# Guess the Mutant: Learning a Nanobody Interface by Replacement

The target is the Defence against restriction A C-terminal domain-containing protein, possibly one domain of it. The binder is a nanobody of 114 residues.

Target sequence: MIFVPLLHYFKCKNQYSGSEDGMRYLLSPGKRSVPDPDGGEGAQKEEAILTVDIWPDPWALDRTDPALRRKMVFPLTDEGRAAAAEYLSSAYSTDLALWKQRPSILDCEPWSPPPKGEDAESGESK

Starting nanobody sequence: QVQLVESGGGLVQAGGSLRLSCAASGSLARYNMVGWYRQAPGKQRELVAAIILNYFIIYADSVKGRFTLSRDNAKNTVYLQMNSLKPEDTAVYYCNVDDSGSYWGQGTQVTVSS

In silico complex, binder last:
Amino acid sequence: MIFVPLLHYFKCKNQYSGSEDGMRYLLSPGKRSVPDPDGGEGAQKEEAILTVDIWPDPWALDRTDPALRRKMVFPLTDEGRAAAAEYLSSAYSTDLALWKQRPSILDCEPWSPPPKGEDAESGESK
Amino acid sequence: QVQLVESGGGLVQAGGSLRLSCAASGSLARYNMVGWYRQAPGKQRELVAAIILNYFIIYADSVKGRFTLSRDNAKNTVYLQMNSLKPEDTAVYYCNVDDSGSYWGQGTQVTVSS
């Protein structure tokens, strides 16, 4: 079950991170500048937003290949929060094979590479 | 179980326009998410645009301002108007509906030449 906190949690400037069977997600409140149609000629206003990041296990977001990261921005409103929850459910269901290929940290042994001390082609100078 | 049939794809020059259609065999209003995904060769499928909970429309940042999603409830059809097309928009475009499971069309190829 994908859990998304209620709007008030994000209005208090809290992030929420979770996972569903190898799909990791992060919900981040924030703000952005957008054109203000009521303010006339190029006026700007701040819009409160909820950013959704999705990526596969097992690495942190910033240690995951950018081609595997997904980001979507929603308004920070009750409707935007509900839409973000549906987006997460849809992302999970549309790529089950991707998410299921990644073991949870709880379900696998820690990965250890063999020692990499043997001669990598260290003699090449460029 | 719903059937989805996409149409409107093709070859177009950069800067051009295409309009994709997805006709559904039943009411689209019953699904929590209705929209379009695309997949370029060697890339993961990505969401392009969707109607969520029958009223909220989202767009991927890469298409915002160029693509417009709309729906005709009487015809059970969702449309994607694609303007100012770029070579990076080249992909197979899939109609998708989702509630507790996903249903997909067969896809329509969009190729944007430079």

Residues are numbered sequentially along each chain, not by an antibody scheme. Every structure and outcome here is a structure prediction model's opinion of the interface; nothing was measured in a laboratory.

The site combines a greasy strand stretch (M72, F74, P75), helix residues running from E79 through A82, A83, E86 and Y87 to S90, S93 and T94, and the acid D95 just beyond. R32 adds a positive charge. In the starting model, the binder's CDR2 (I52, L53, Y55, F56, I58) covers the strand and the first of these helix residues. CDR1 (N32, M33) meets E86, Y87 and S90, and CDR3 (D98) meets S90 and S93. Framework residues help too: R45 forms a salt bridge with D95, while L47 rests on Y87.

Each mutant is compared with the incumbent, the best design so far. The starting nanobody is the first incumbent.

## Trial 1: positions 52, 53 and 102

Q: The mutant carries three replacements: I to M at position 52 and L to S at position 53, both in CDR2, and S to A at position 102 in CDR3. How does it compare?

A: It is expected to be a much weaker binder, so the incumbent stays. There, I52 lies against the target's A83 and E86, L53 touches A82 and E86, and S102 only grazes S93 and T94. The mutant's interface is too uncertain to read. Putting small, polar S in place of greasy L53 may contribute, but the three changes cannot be separated.

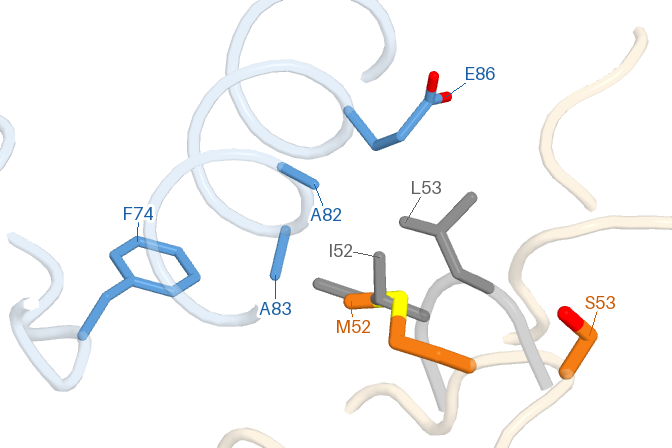
I to M at position 52 and L to S at position 53, old side chains gray and new ones orange, laid onto the earlier design's pose near the target's A82, A83 and E86 in blue. In every panel, a dashed line is a polar contact in that particular model; the text follows the consensus of the predictions, so the two can differ.

## Trial 2: position 32

Q: What does N to Y at position 32, in CDR1, do?

A: This replacement is predicted to be very harmful, and the incumbent is kept. N32 hydrogen-bonds to the target's E86 and rests against it. No trustworthy placement emerges for Y32. Its much larger aromatic ring may simply not suit the space N occupies.

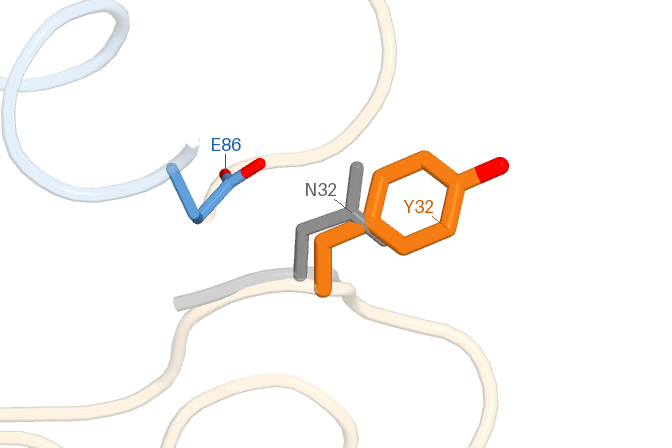
N to Y at position 32, beside the target's E86.

## Trial 3: position 52

Q: Position 52 in CDR2 goes from I to K. Could a positive charge help near E86?

A: Predicted affinity is much lower, and the incumbent holds. I52 touches both A83 and E86 of the target, whereas K52 has no dependable pose. A likely reason is that a charged chain is a poor match for greasy A83, whatever E86 might offer.

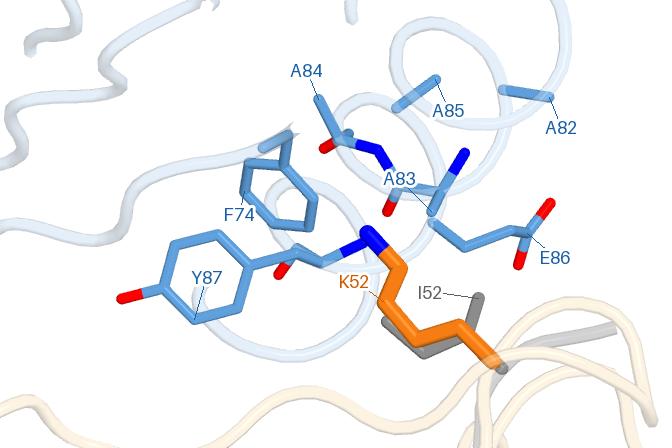
I to K at position 52, laid onto the earlier design's pose near the target's A83 and E86.

## Trial 4: positions 58 and 102

Q: Two replacements come together: I to L at position 58 in CDR2 and S to L at position 102 in CDR3. Better or worse?

A: The mutant is expected to be a weaker binder, so nothing carries forward. I58 rests on the target's M72 and F74, while S102 has only slight contact with S93 and T94. The model cannot place the new side chains with confidence. I and L are similar in size and greasiness, so simple chemistry does not explain the loss.

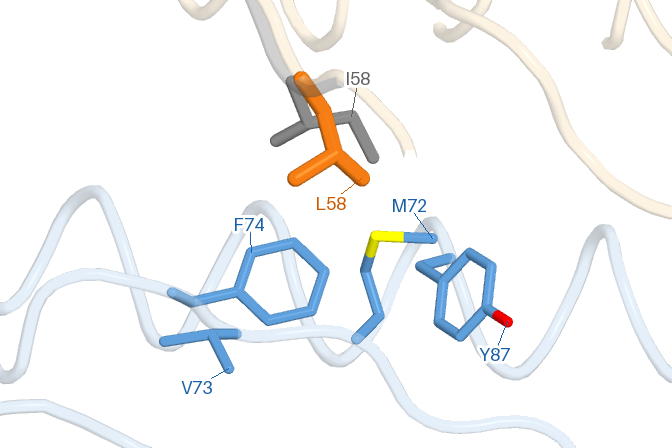
I to L at position 58, near the target's M72 and F74.

## Trial 5: position 58

Q: Now I to L at position 58 is tried alone. Does it fare differently?

A: Alone, it is predicted to be severely damaging, and the incumbent remains. I58 sits on the target's M72 and F74; L58 again lacks a reliable pose. This replacement is therefore enough to cause a predicted loss in this background, though the contacts do not say why.

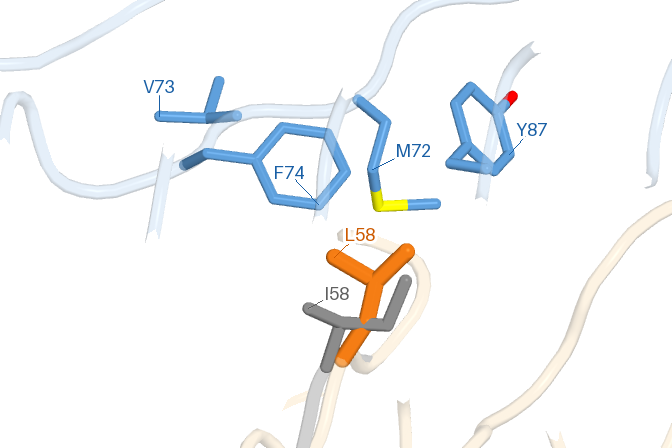
I to L at position 58 by itself, laid onto the earlier design's pose near the target's M72 and F74.

## Trial 6: position 98

Q: D to S at position 98, in CDR3, removes a negative charge. What follows?

A: It is predicted to be advantageous, and this mutant becomes the incumbent. D98 hydrogen-bonds to the target's S90 and S93 and rests on S90; S98 keeps only the hydrogen bond to S90. Elsewhere, L47 gains contact with M72 and D61 gains a salt bridge with R32, while R45 loses its hydrogen bond to the backbone of T94. Neutral S may suit a site already rich in acids.

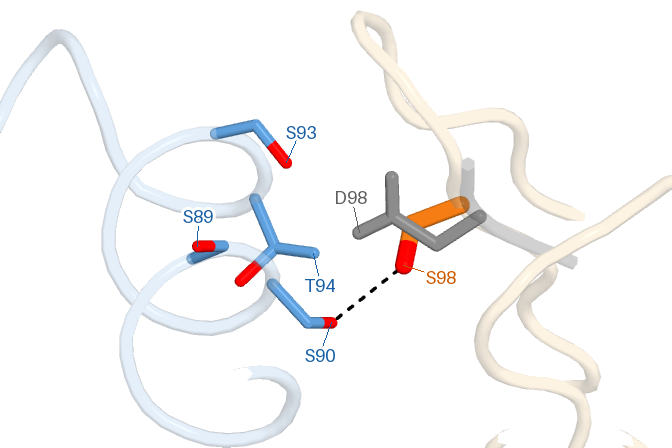
D to S at position 98, near the target's S90 and S93.

## Trial 7: positions 33 and 52

Q: M becomes E at position 33 in CDR1, and I becomes S at position 52 in CDR2. Can the site accept both?

A: Predicted affinity is far lower, leaving the incumbent in place. M33 lies against the target's Y87 and S90, and I52 against A83 and E86. Neither new side chain is placed convincingly. Both replacements trade a greasy side chain for a polar one, a plausible cause, though their shares are unknown.

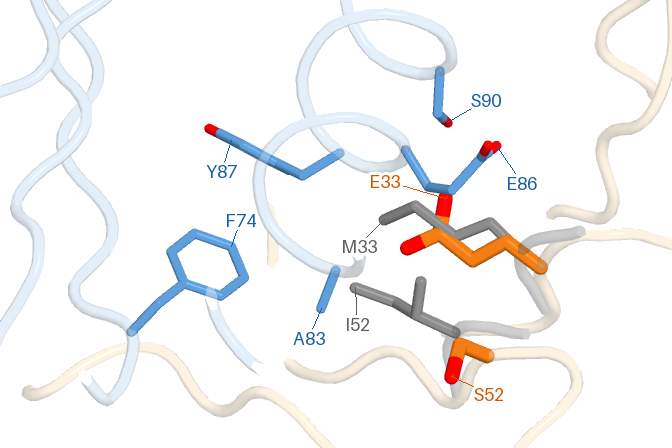
M to E at position 33 and I to S at position 52, laid onto the earlier design's pose near the target's A83, E86, Y87 and S90.

## Trial 8: positions 56 and 59

Q: In CDR2, F becomes R at position 56 and Y becomes T at position 59. What is the effect?

A: The pair is predicted to be highly damaging, and the incumbent survives. F56 touches the target's P75, E79, G80 and A83, while Y59 merely skims M72. The mutant's contacts cannot be read with confidence. Charged R probably fits poorly among P75, G80 and A83, even with acidic E79 nearby, but the trial does not isolate it.

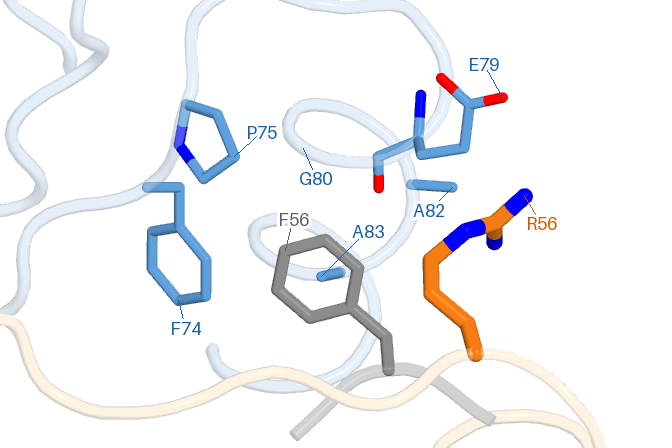
F to R at position 56, near the target's P75, E79, G80 and A83.

## Trial 9: positions 30, 33 and 102

Q: R to S at position 30 and M to F at position 33, both in CDR1, join S to V at position 102 in CDR3. Does the combination pay?

A: The mutant is expected to be a stronger binder and takes over as the incumbent. Position 30 has no steady target contact before or after. F33 keeps the target's S90 but not Y87, V102 adds S93 to the T94 contact S102 had, and N32 loses its hydrogen bond to E86. Greasier V102 may help by touching more of the helix, but credit belongs to the set.

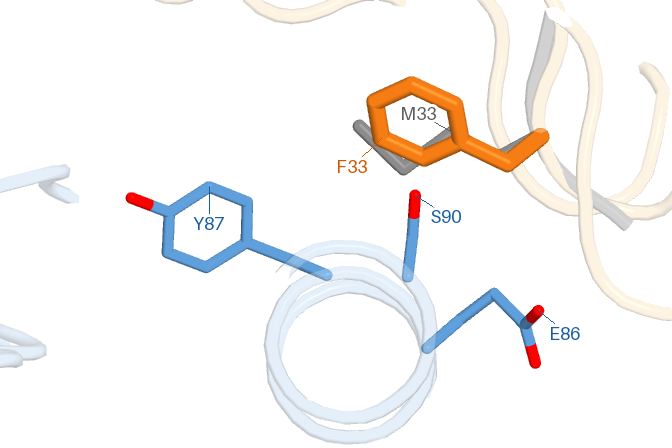
M to F at position 33, near the target's E86, Y87 and S90.

## Trial 10: position 99

Q: D to E at position 99, in CDR3, keeps the charge and lengthens the side chain. Is that harmless?

A: No: it is predicted to be very harmful, and the incumbent stays. D99 sits near the target's E86, a clash of like charges, while E99 has no steady target contact. Losing that unfavorable pairing ought to help, so the contacts leave this result unexplained.

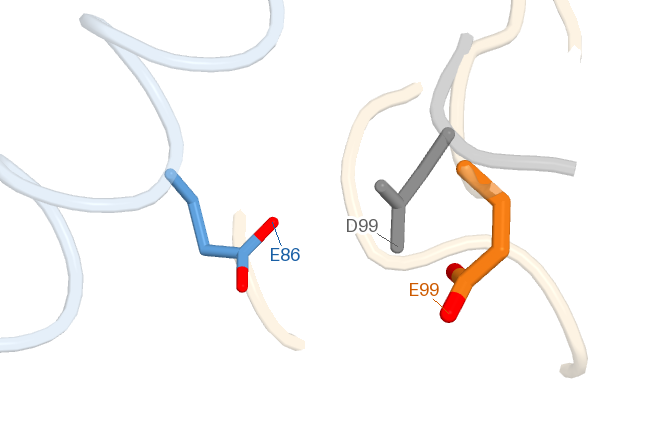
D to E at position 99, near the target's E86.

## Trial 11: positions 33, 58 and 98

Q: Three replacements arrive at once: F to M at position 33 in CDR1, I to L at position 58 in CDR2, and S to E at position 98 in CDR3. Where does that lead?

A: To a much weaker expected binder, so the incumbent is retained. F33 rests on the target's S90, I58 on M72 and F74, and S98 hydrogen-bonds to S90. The mutant yields no dependable picture of their successors. Returning a negative charge at 98 to an acid-rich site is one possible cause, but the three are not separated.

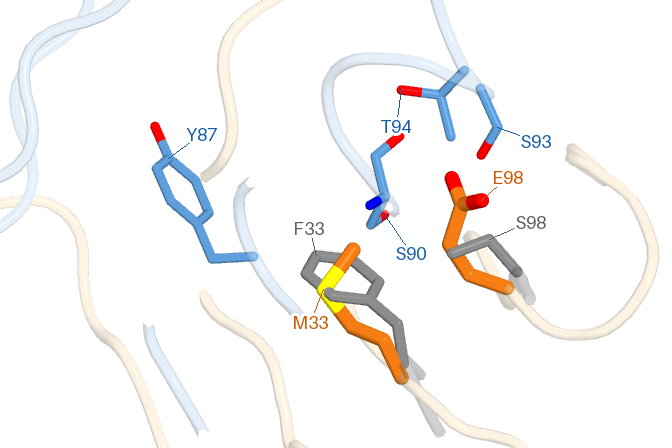
F to M at position 33 and S to E at position 98, laid onto the earlier design's pose near the target's Y87, S90, S93 and T94.

## Trial 12: position 32

Q: N gives way to M at position 32 in CDR1. Does a greasy side chain work here?

A: Predicted affinity is lower, and the incumbent is unchanged. Both N32 and M32 lie against the target's E86, so the listed contact is the same. Greasy M is probably a poorer companion than polar N for a charged residue.

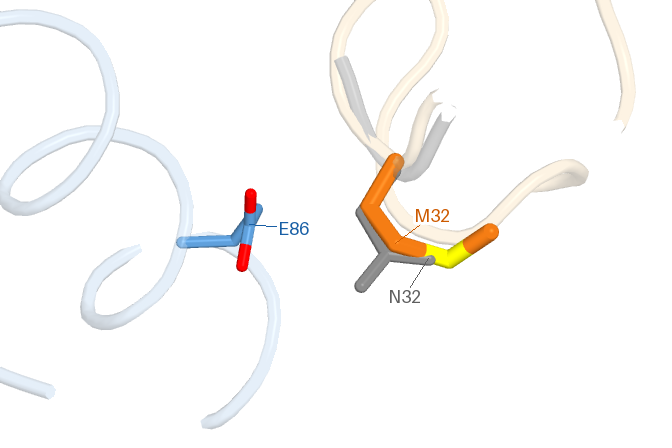
N to M at position 32, beside the target's E86.

## Trial 13: positions 32 and 55

Q: The same N to M at position 32 is joined by Y to H at position 55 in CDR2. What changes?

A: The mutant is predicted to be strongly damaging, so the incumbent stands. M32 still touches the target's E86, but H55 has only a faint contact with E79, where Y55 rests firmly. Since M32 alone brings a smaller predicted loss, H55 appears to add harm, perhaps because its smaller ring covers less.

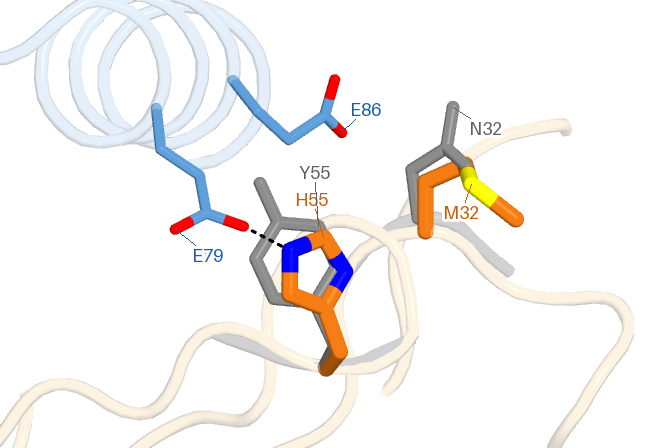
N to M at position 32 and Y to H at position 55, near the target's E86 and E79.

## Trial 14: position 56

Q: F to Y at position 56, in CDR2, keeps the ring and adds a hydroxyl. Is it tolerated?

A: It is predicted to be harmful, and the incumbent is not displaced. F56 touches the target's P75, E79, G80 and A83; Y56 keeps only P75 and A83, and neighboring Y55 loses E79. The added polar group may sit uneasily in largely greasy surroundings.

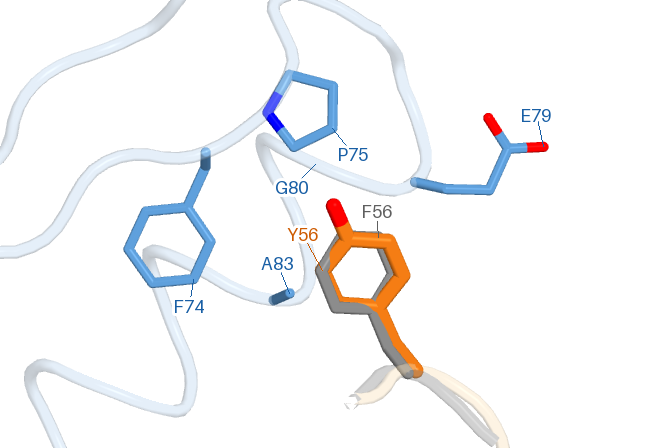
F to Y at position 56, near the target's P75, E79, G80 and A83.

## Trial 15: positions 58 and 99

Q: I to L at position 58 in CDR2 returns, now with D to G at position 99 in CDR3. Does the company matter?

A: This mutant is predicted to be advantageous and becomes the incumbent. L58 keeps the target's M72 and F74, F56 gains F74, and G99 no longer places a negative charge near E86. Relief from that repulsion may help. L58 alone looks damaging in the starting design, so its effect seems to depend on background or partner, and this pair does not settle which.

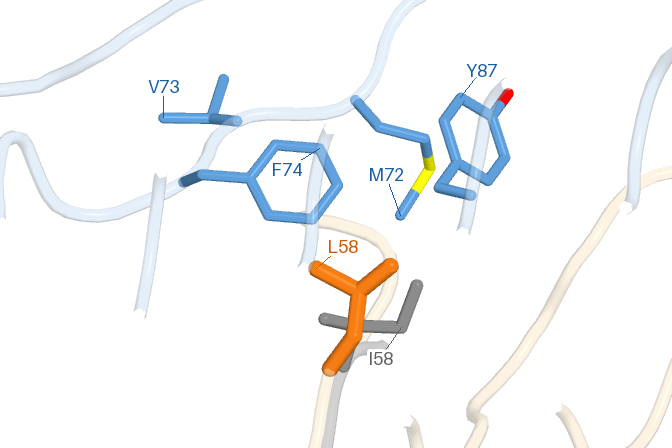
I to L at position 58, near the target's M72 and F74.

## Trial 16: positions 33 and 102

Q: F to H at position 33 in CDR1 and V to T at position 102 in CDR3 both add polarity. Do new hydrogen bonds repay the change?

A: Apparently not: predicted affinity is much lower, and the incumbent stays. H33 gains a hydrogen bond to the target's S90 and still rests there, but loses F33's contact with Y87. T102 gains a hydrogen bond to S93 and keeps T94. The lost greasy character may outweigh the polar gains, though the two changes are tested together.

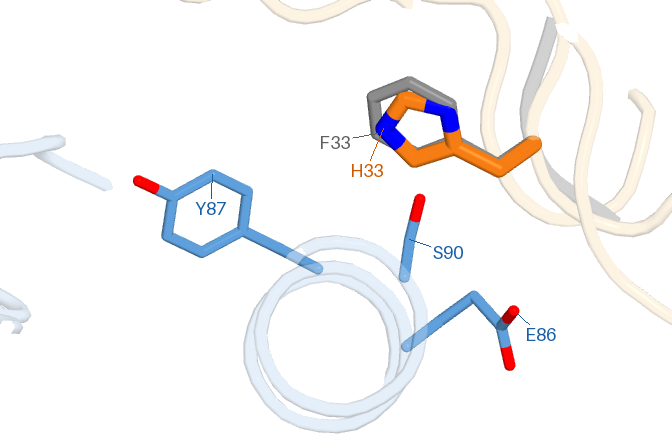
F to H at position 33, near the target's Y87 and S90.

## Trial 17: positions 53, 56 and 58

Q: Three CDR2 residues change: L to D at position 53, F to G at position 56, and L to I at position 58. How does the loop cope?

A: Badly, by prediction: the mutant is expected to be a far weaker binder, and the incumbent is kept. D53 loses the target's A82 and E86, and G56 loses F74, P75, E79, G80 and A83. I58 keeps F74 but not M72. Y55 gains A83, while D61 loses its salt bridge with R32. The missing greasy side chains at 53 and 56 likely matter, in unknown proportion.

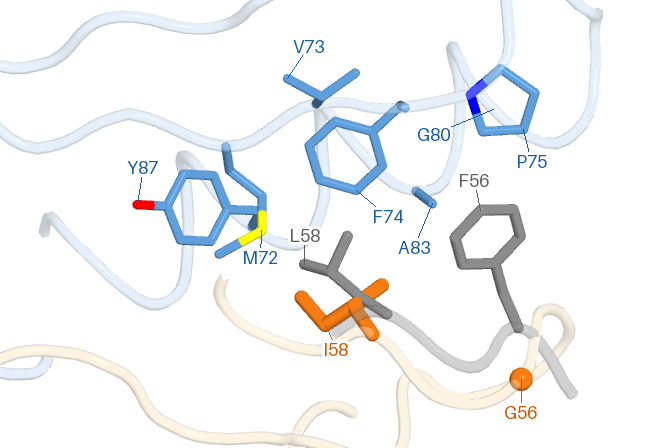
F to G at position 56 and L to I at position 58, near the target's M72, F74, P75, G80 and A83.

## Trial 18: position 33

Q: F to V at position 33, in CDR1, stays greasy but loses the ring. Is that enough?

A: The replacement is predicted to be damaging, so the incumbent remains. V33 touches the target's E86 and S90 but gives up Y87. N32 gains a hydrogen bond to E86 and Y37 one to T94, while F56 loses E79 and G80, and D61 loses its salt bridge with R32. V is smaller than F and has no aromatic ring, which may explain the weaker cover.

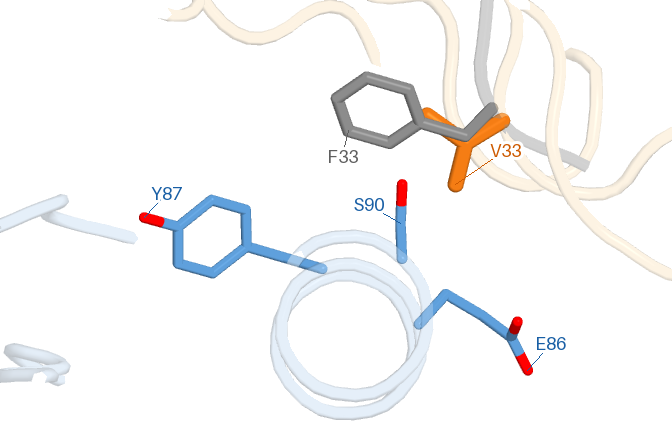
F to V at position 33, near the target's E86, Y87 and S90.

## The overall best design

The mutant from trial 15 is the overall best, and is expected to be a far stronger binder than the starting nanobody. It differs at six positions: S30, F33, L58, S98, G99 and V102.

Final nanobody sequence: QVQLVESGGGLVQAGGSLRLSCAASGSLASYNFVGWYRQAPGKQRELVAAIILNYFILYADSVKGRFTLSRDNAKNTVYLQMNSLKPEDTAVYYCNVSGSGVYWGQGTQVTVSS

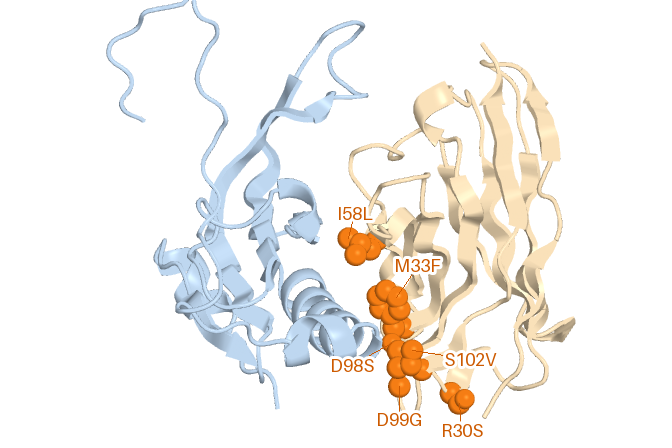
The whole final complex, with the target pale blue, the binder pale orange, and the side chains that differ from the start shown as orange spheres.

## What this target wants from a binder

The predictions favor a greasy CDR2 surface. F56 is central, touching F74, P75, E79, G80 and A83; even Y is predicted to be worse. I52 and L53 belong against A82, A83 and E86, with K at 52 the clearest warning. Y55 suits E79 better than H seems to. Position 58 needs a greasy side chain on M72 and F74, but the choice between I and L depends on context.

In CDR1, N32 is favored beside E86 over Y or M. At 33, aromatic F against Y87 and S90 is favored over V, and polar E and H appear only in losing combinations.

In CDR3, small, neutral S at 98 is favored over D. G99 and V102 come from successful combinations, so their separate worth is unproven. E at 99 is best avoided, although the reason is unclear.

In the framework, the predictions retain R45 for D95, D61 for R32, and L47 for M72 and Y87. Above all, they advise against adding negative charge near the target's acids or trading greasy contacts for polar ones, even when new hydrogen bonds appear.